The starting design is a nanobody that sits against the helices and neighbouring loops of its target, a HAD family hydrolase from Bacteroidota. All structures and effects here are predictions, and none rests on a binding measurement.

Target sequence: MPKKAIIYDLDNTIYPVSSIGDKLFGPLFDLILQSGKHSDSIEDIKKAIMRTPFRLVAERHNFSDELTAKAIELQEAMDYKYVIHPFEDYPEIKNIPGERFLVTTGFKTMQMSKIKQMGIENDFKEVHVVNPAVSSKKEVFADILQRNNYKPEEVLVVGDDPESEIQAAKALGIPTVLYDKHEEQDTGLATYKISHFAALKDIYLNS

Starting nanobody: DVQLVESGGGLVQPGGSLRLSCAASESISGINVLAWYRQGPGEQRELVAVILRNGKSIYADSVKGRFTISRDNAKNMVYLLMSNLRPEDTAVYYCNRNGLDPWGQGTQVTVSS

Modelled complex:
Amino acid sequence: MPKKAIIYDLDNTIYPVSSIGDKLFGPLFDLILQSGKHSDSIEDIKKAIMRTPFRLVAERHNFSDELTAKAIELQEAMDYKYVIHPFEDYPEIKNIPGERFLVTTGFKTMQMSKIKQMGIENDFKEVHVVNPAVSSKKEVFADILQRNNYKPEEVLVVGDDPESEIQAAKALGIPTVLYDKHEEQDTGLATYKISHFAALKDIYLNS
Amino acid sequence: DVQLVESGGGLVQPGGSLRLSCAASESISGINVLAWYRQGPGEQRELVAVILRNGKSIYADSVKGRFTISRDNAKNMVYLLMSNLRPEDTAVYYCNRNGLDPWGQGTQVTVSS
Repeated sequence: MPKKAIIYDLDNTIYPVSSIGDKLFGPLFDLILQSGKHSDSIEDIKKAIMRTPFRLVAERHNFSDELTAKAIELQEAMDYKYVIHPFEDYPEIKNIPGERFLVTTGFKTMQMSKIKQMGIENDFKEVHVVNPAVSSKKEVFADILQRNNYKPEEVLVVGDDPESEIQAAKALGIPTVLYDKHEEQDTGLATYKISHFAALKDIYLNS
Repeated sequence: DVQLVESGGGLVQPGGSLRLSCAASESISGINVLAWYRQGPGEQRELVAVILRNGKSIYADSVKGRFTISRDNAKNMVYLLMSNLRPEDTAVYYCNRNGLDPWGQGTQVTVSS
């Protein structure tokens, strides 16, 4: 069936989060460390925050309600002010016909500032930042399908996280592409796996 | 790159007050997170206070109730009003964006009897 669109994740799909990780969290980690309200190492908390929604991290590490509220207020305000370089193969996606959508989970100000610092905002028909407190990637994907009259088979979802965008797309019957830059993952639940975006065009055109 | 220049430090007696100023080289109205940090002799730099673009403030427990951070977007200034000063407040105080490099020269506050 001819494809009409691709939906992309942002973090670790378009750019490596490791390239900016230390610069994301300055005053947030200072606030947490100085509170003394952590039972685990700072490194464990840093890793958890990079992979897991902050409210879940706060629950698992027993942050006080006051610390949690202040940390969320801080994160909602934080932006990224340095240049971010997309993966070197990112430009390959612009050679693929059809519409491009960006759907990412996080704090709106932060995720939009990342997109600005990469200079990629105009590469996508729509950019969506999902707040997990009120919505999900599954709901946003379903909304994109409905508003554009796409059948699930006419769309691809591309991301690096089997338990986030891949799982959400599978639940809607949307074929999925696991972006595994370093070839460290099995294809798992994904329909396809790639390590370079040059391979994506053939999947899009021939699937 | 905005430059932030601290001033207003000095020698003050315990229980005294002092107001620190931070002058920005460019407009701060669009800057979401501005902060004061401090570093005492032989100590690591620590967060003192944060002022957000929406006017909300966050304080370290050690200064809560004694210090007030504010921002004046029209003048491109950030302030730290320090009251009921204690010897342990002695430090170089830094104004900073996002808690990240670069850092200014700071302004010395010394609280001694």

Residues are numbered sequentially along each chain, not by an antibody scheme. The binder's CDR1 meets the target's L74, A77 and M78, while CDR2 lies along its K70, E73, L74 and A77. CDR3 reaches the target's K23 and the loop carrying D79, K81 and Y82. The framework joins in too, with Y37 and L47 against the target's D30. Each mutant is made from, and compared with, the best design so far, which we call the working design.

## Mutant 1: V33Y and V50I

Introducing V33Y and V50I into the binder greatly decreases its predicted affinity. V33 nestles against the target's L74, A77 and M78, while V50 only grazes L74. The mutant cannot be placed reliably on the target. A tyrosine may be too bulky for the valine's spot, but this pair alone cannot separate the two effects. Neither swap is kept.

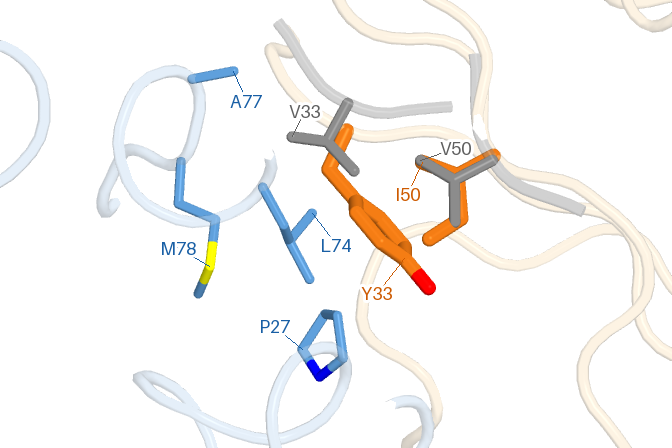
V33Y and V50I near the target's P27, L74, A77 and M78, with old side chains in gray, new ones in orange and target residues in blue. Throughout, dashed lines are the polar contacts of just the one model drawn; the discussion ignores those that don't recur across predictions.

## Mutant 2: N32F and D101Y

Incorporating N32F and D101Y is expected to reduce affinity sharply. N32 hydrogen-bonds to the backbone of the target's A77, and D101 makes a backbone hydrogen bond with the target's Y82. No trustworthy pose emerges with large aromatics replacing these small polar residues. Either could be responsible, and both are dropped.

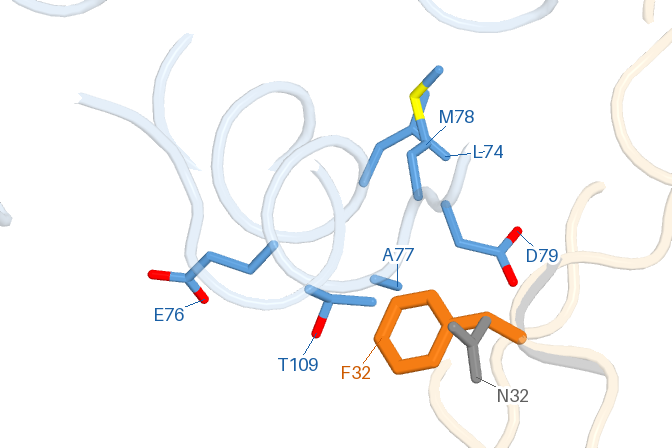
N32F overlaid on the earlier pose, near the target's A77, M78, D79 and T109.

## Mutant 3: K56R

With K56R, the binder is predicted to bind about as well as before. Lysine forms a salt bridge with the target's E73. Arginine preserves that charge pairing and also rests against the glutamate, but the added contact brings no clear benefit. The working design stays as it is.

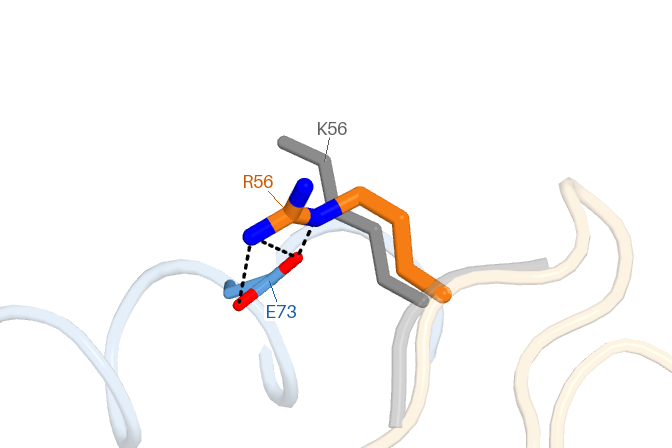
K56R beside the target's E73.

## Mutant 4: V50I and K56R

The computed verdict on V50I with K56R is improved binding. Isoleucine, one carbon larger than valine, turns a glancing touch on the target's L74 into real packing, and R56 again pairs with E73. Since K56R alone is neutral, better hydrophobic contact at position 50 is the likely source of the gain. This also makes tyrosine the main suspect in mutant 1. Both swaps enter the working design.

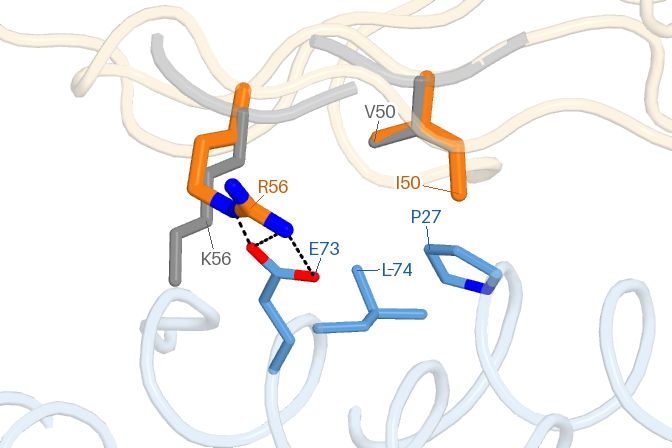
V50I and K56R with the target's P27, E73 and L74.

## Mutant 5: I58S

Swap in I58S and the binder ends up much weaker in the prediction. In the working design, I58 lies against the target's L31, K70 and L74. Serine is short and polar, so it probably leaves this greasy surface uncovered, and the mutant finds no dependable pose. I58 stays.

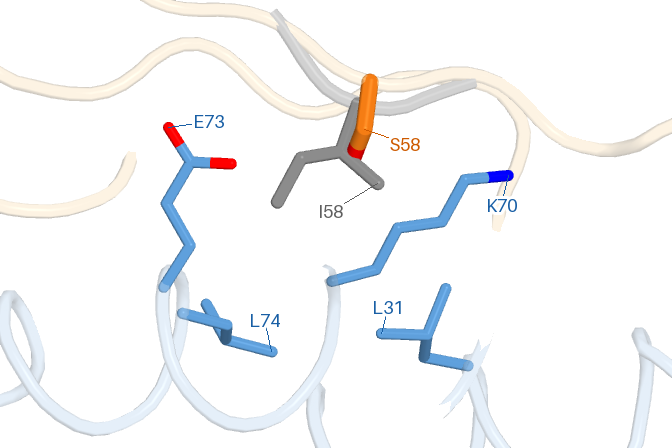
I58S overlaid on the earlier pose, near the target's L31, K70, E73 and L74.

## Mutant 6: V33I

Introducing V33I lowers the predicted affinity. Isoleucine still touches the target's L74 and M78 but loses A77. Farther away, the binder's R97 comes off the target's K81, and D101 loses its backbone hydrogen bond with the target's Y82. The extra carbon that seems to suit position 50 may nudge the binder out of place here, so valine is retained.

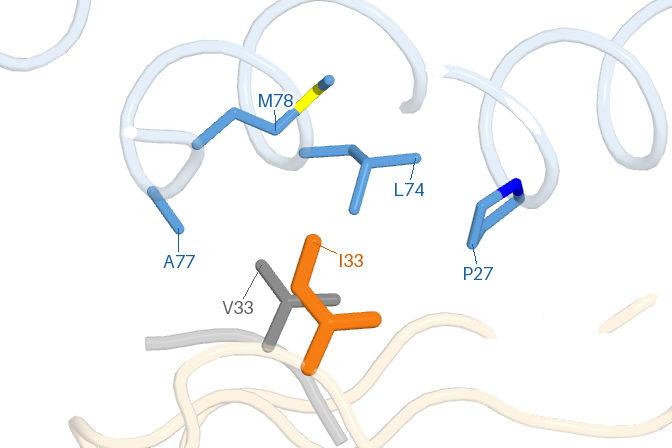
V33I among the target's P27, L74, A77 and M78.

## Mutant 7: N32V and Y59D

Incorporating N32V and Y59D is predicted to cut affinity severely. V32 touches the target's A77 but cannot supply asparagine's hydrogen bond. D59 gains a backbone hydrogen bond with the target's K70, which tyrosine hardly reaches.

The wider interface shifts as well. The binder's I58 picks up the target's E73, but V33 loses its hold on L74, A77 and M78. Like charges also draw together, with the binder's R53 near the target's K81 and its D61 near the target's E66. We cannot assign these changes to one swap, and neither is kept.

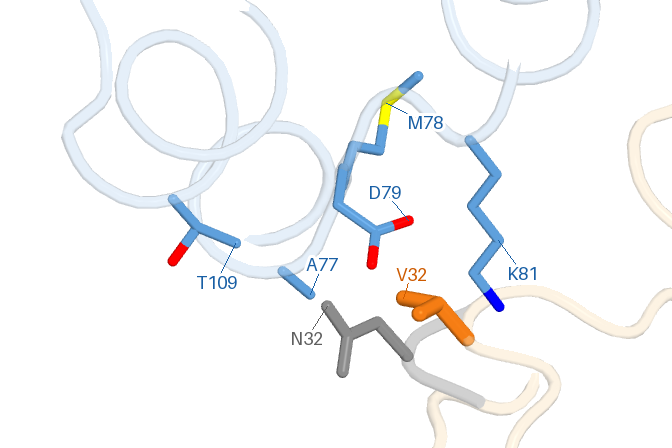
N32V near the target's A77, M78, D79 and K81.

## Mutant 8: V33I and N98H

With V33I and N98H, the modelled binder binds far worse. V33 occupies its hydrophobic patch in the working design, while N98 only skims the target's G26, P27, D79 and K81. The mutant has no convincing pose. V33I costs less on its own, so histidine probably adds to the damage, though those light contacts do not say why. Both are discarded.

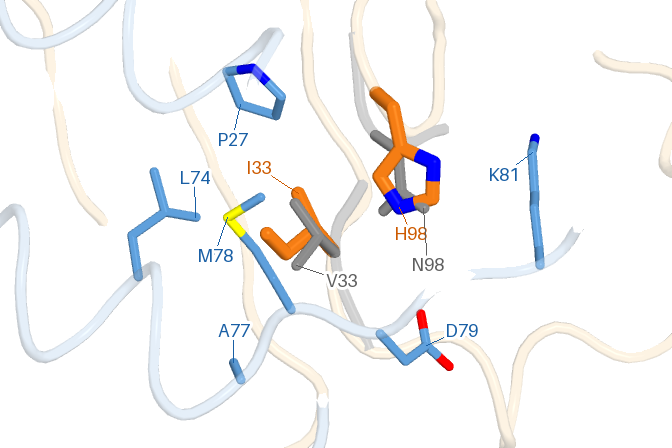
V33I and N98H overlaid on the earlier pose, near the target's P27, L74, M78, D79 and K81.

## Mutant 9: N32M

The predicted verdict on N32M is greatly reduced binding. Methionine cannot reproduce the amide's hydrogen bond to the backbone of the target's A77, and no reliable complex results. This swap isolates position 32 and suggests that a flexible hydrophobic chain is no substitute for that polar contact. N32 remains.

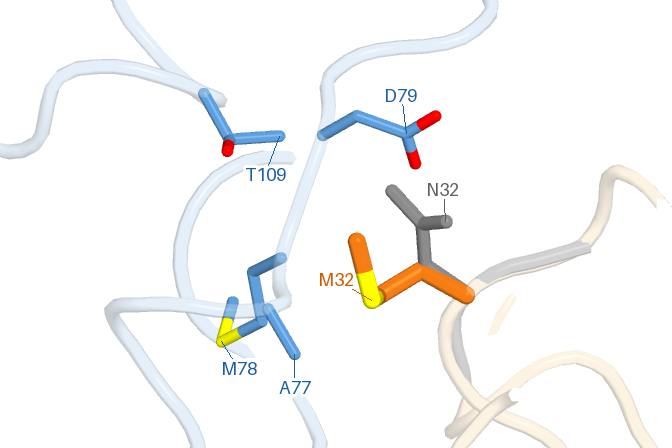
N32M overlaid on the earlier pose, near the target's A77, M78, D79 and T109.

## Mutant 10: N32Y and R56H

Swap in N32Y and R56H and the expected result is a far weaker binder. Tyrosine replaces the compact amide bonded to the target's A77. Histidine, shorter than arginine and mostly uncharged, is a poor candidate for the salt bridge to the target's E73. With the pose uncertain, we cannot apportion the loss, and neither swap survives.

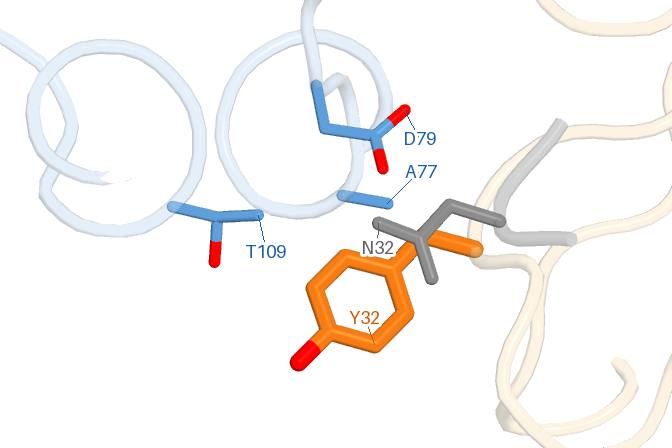
N32Y beside the target's A77, D79 and T109.

## Mutant 11: I58E

Introducing I58E decreases the computed affinity drastically. Glutamate might in principle pair with the target's K70, but it also brings a charge to the L31 and L74 surface that isoleucine covers. No credible pose is found. Together with I58S, this argues for a hydrophobic residue here, and I58 stays.

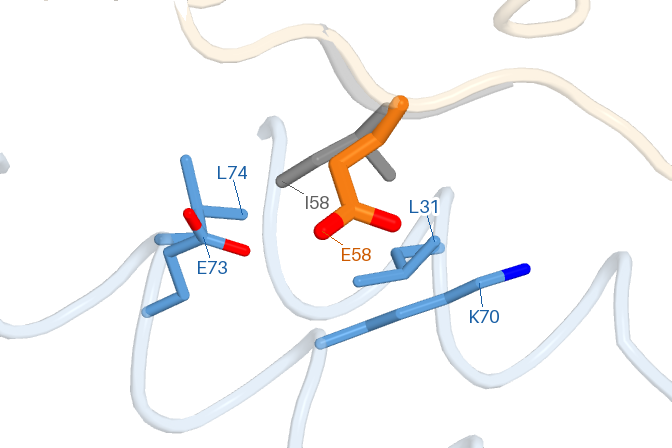
I58E overlaid on the earlier pose, near the target's L31, K70, E73 and L74.

## Mutant 12: G99S

Incorporating G99S is predicted to boost affinity. Glycine only brushes the target's G26 and P27, whereas serine offers a hydroxyl that hydrogen-bonds to the target's D30. A small donor beside a carboxylate is a plausible reason for the gain.

Other contacts adjust too. The binder's G30 and Y59 gain backbone hydrogen bonds with the target's K81 and K70, respectively, and its K64 no longer sits close to that like-charged K70. The binder's A60 settles against the target's Q34 as L47 loses its hydrogen bond there, and V33 lets go of the target's A77. G99S joins the working design.

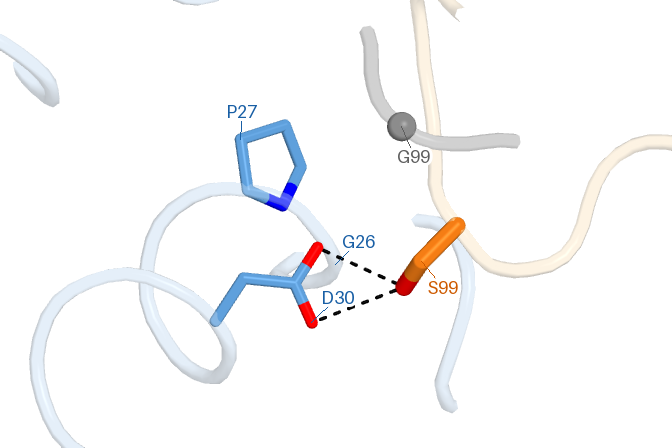
G99S with the target's G26, P27 and D30.

## Mutant 13: D101I

With D101I, the binder is expected to bind much worse. In the current working design, D101 forms a salt bridge with the target's K23 and both hydrogen-bonds to and leans on its Y82. Isoleucine has no charge or polar side-chain atoms, which likely explains why the mutant lacks a well-supported pose. Aspartate is kept.

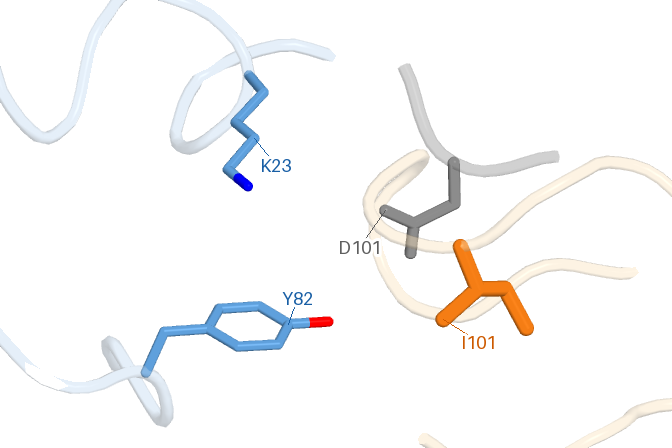
D101I beside the target's K23 and Y82.

## Mutant 14: G30P and N32V

The modelled verdict on G30P with N32V is a steep loss of binding. The binder's G30 makes a backbone hydrogen bond with the target's K81, and N32 now bonds to the target's D79 as well as A77. Proline restricts the backbone and valine removes the amide, so either could upset CDR1. The pose is unresolved, and both swaps are dropped.

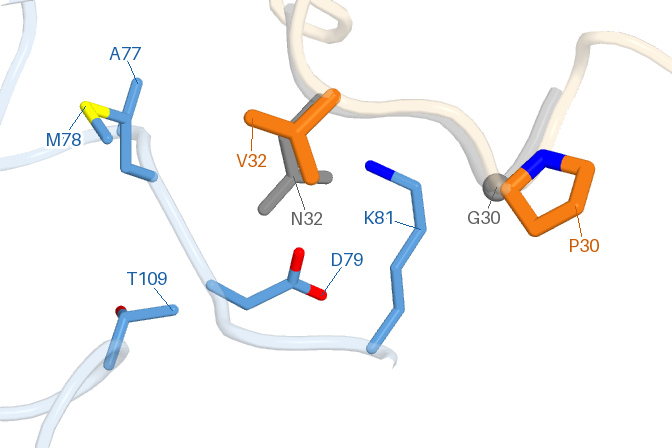
G30P and N32V near the target's A77, D79 and K81.

## Mutant 15: G30S and L100Q

Swap in G30S and L100Q and the binder ends up stronger by prediction. S30 retains the backbone hydrogen bond with the target's K81, and Q100 lies against the target's D22 and K23 just as leucine does. These unchanged contacts do not explain the gain. Glutamine may suit its charged neighbours better, or serine may steady the loop, but neither is tested alone. Both are carried forward.

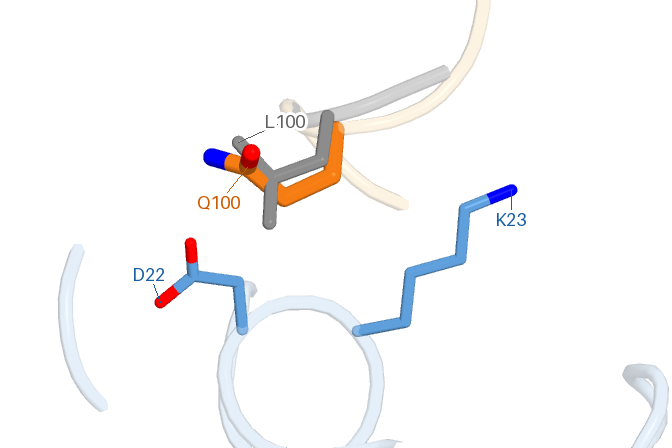
L100Q against the target's D22 and K23.

## Mutant 16: I58V and Y59N

Introducing I58V and Y59N greatly lowers the predicted affinity. The shorter valine still meets the target's K70 but no longer reaches L74. N59 loses the backbone hydrogen bond with K70 and barely contacts it. Either loss could matter, and the working design is unchanged.

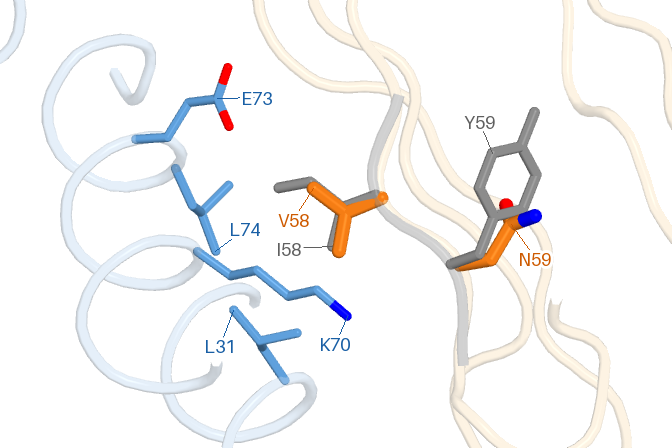
I58V and Y59N near the target's L31, K70, E73 and L74.

## Mutant 17: N32H

Incorporating N32H is expected to reduce affinity. Histidine keeps a hydrogen bond to the target's D79 and presses against A77, D79 and T109, but the bond to the A77 backbone disappears. Its remaining polar contact may be why the loss is milder than with methionine. Broader packing apparently does not replace the missing bond, so N32 stays.

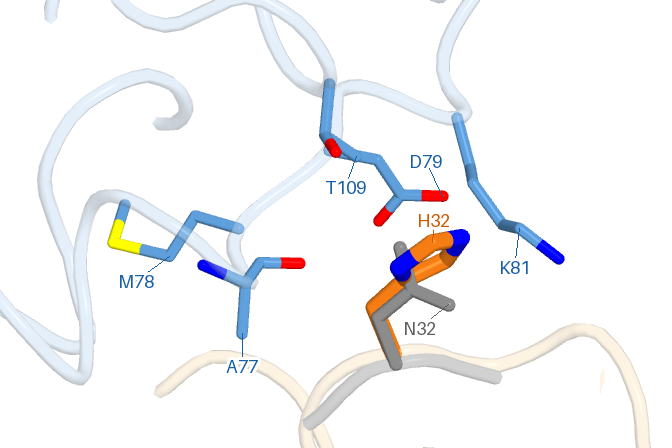
N32H among the target's A77, D79 and T109.

## What this target wants

The best design overall is mutant 15, which carries G30S, V50I, K56R, G99S and L100Q. Its interface is modelled with confidence, and it is predicted to bind far better than the starting nanobody.

Final sequence: DVQLVESGGGLVQPGGSLRLSCAASESISSINVLAWYRQGPGEQRELVAIILRNGRSIYADSVKGRFTISRDNAKNMVYLLMSNLRPEDTAVYYCNRNSQDPWGQGTQVTVSS

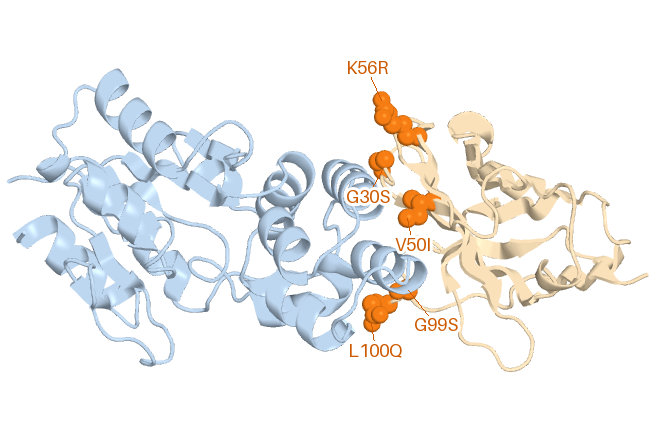
The final complex, with the target in pale blue, the binder in pale orange and side chains that differ from the start as orange spheres.

The predictions favor closely fitted hydrophobic side chains around the target's L74: valine at binder position 33 and isoleucine at 50 and 58. The binder's Y37 and L47 continue the interface over the target's D30 and L31, though neither is varied here.

Around that core, they favor specific polar partners. The binder needs asparagine at 32 for the target's A77 backbone and D79, serine at 99 for the target's D30, and aspartate at 101 for the target's K23 and Y82. Lysine and arginine at 56 serve about equally opposite the target's E73. Serine at 30 and glutamine at 100 are supported only as a pair.

The predictions disfavor extra bulk at 33, a polar or charged residue at 58, a hydrophobic one at 101, and every replacement tried for N32, though some of those come only alongside a second swap.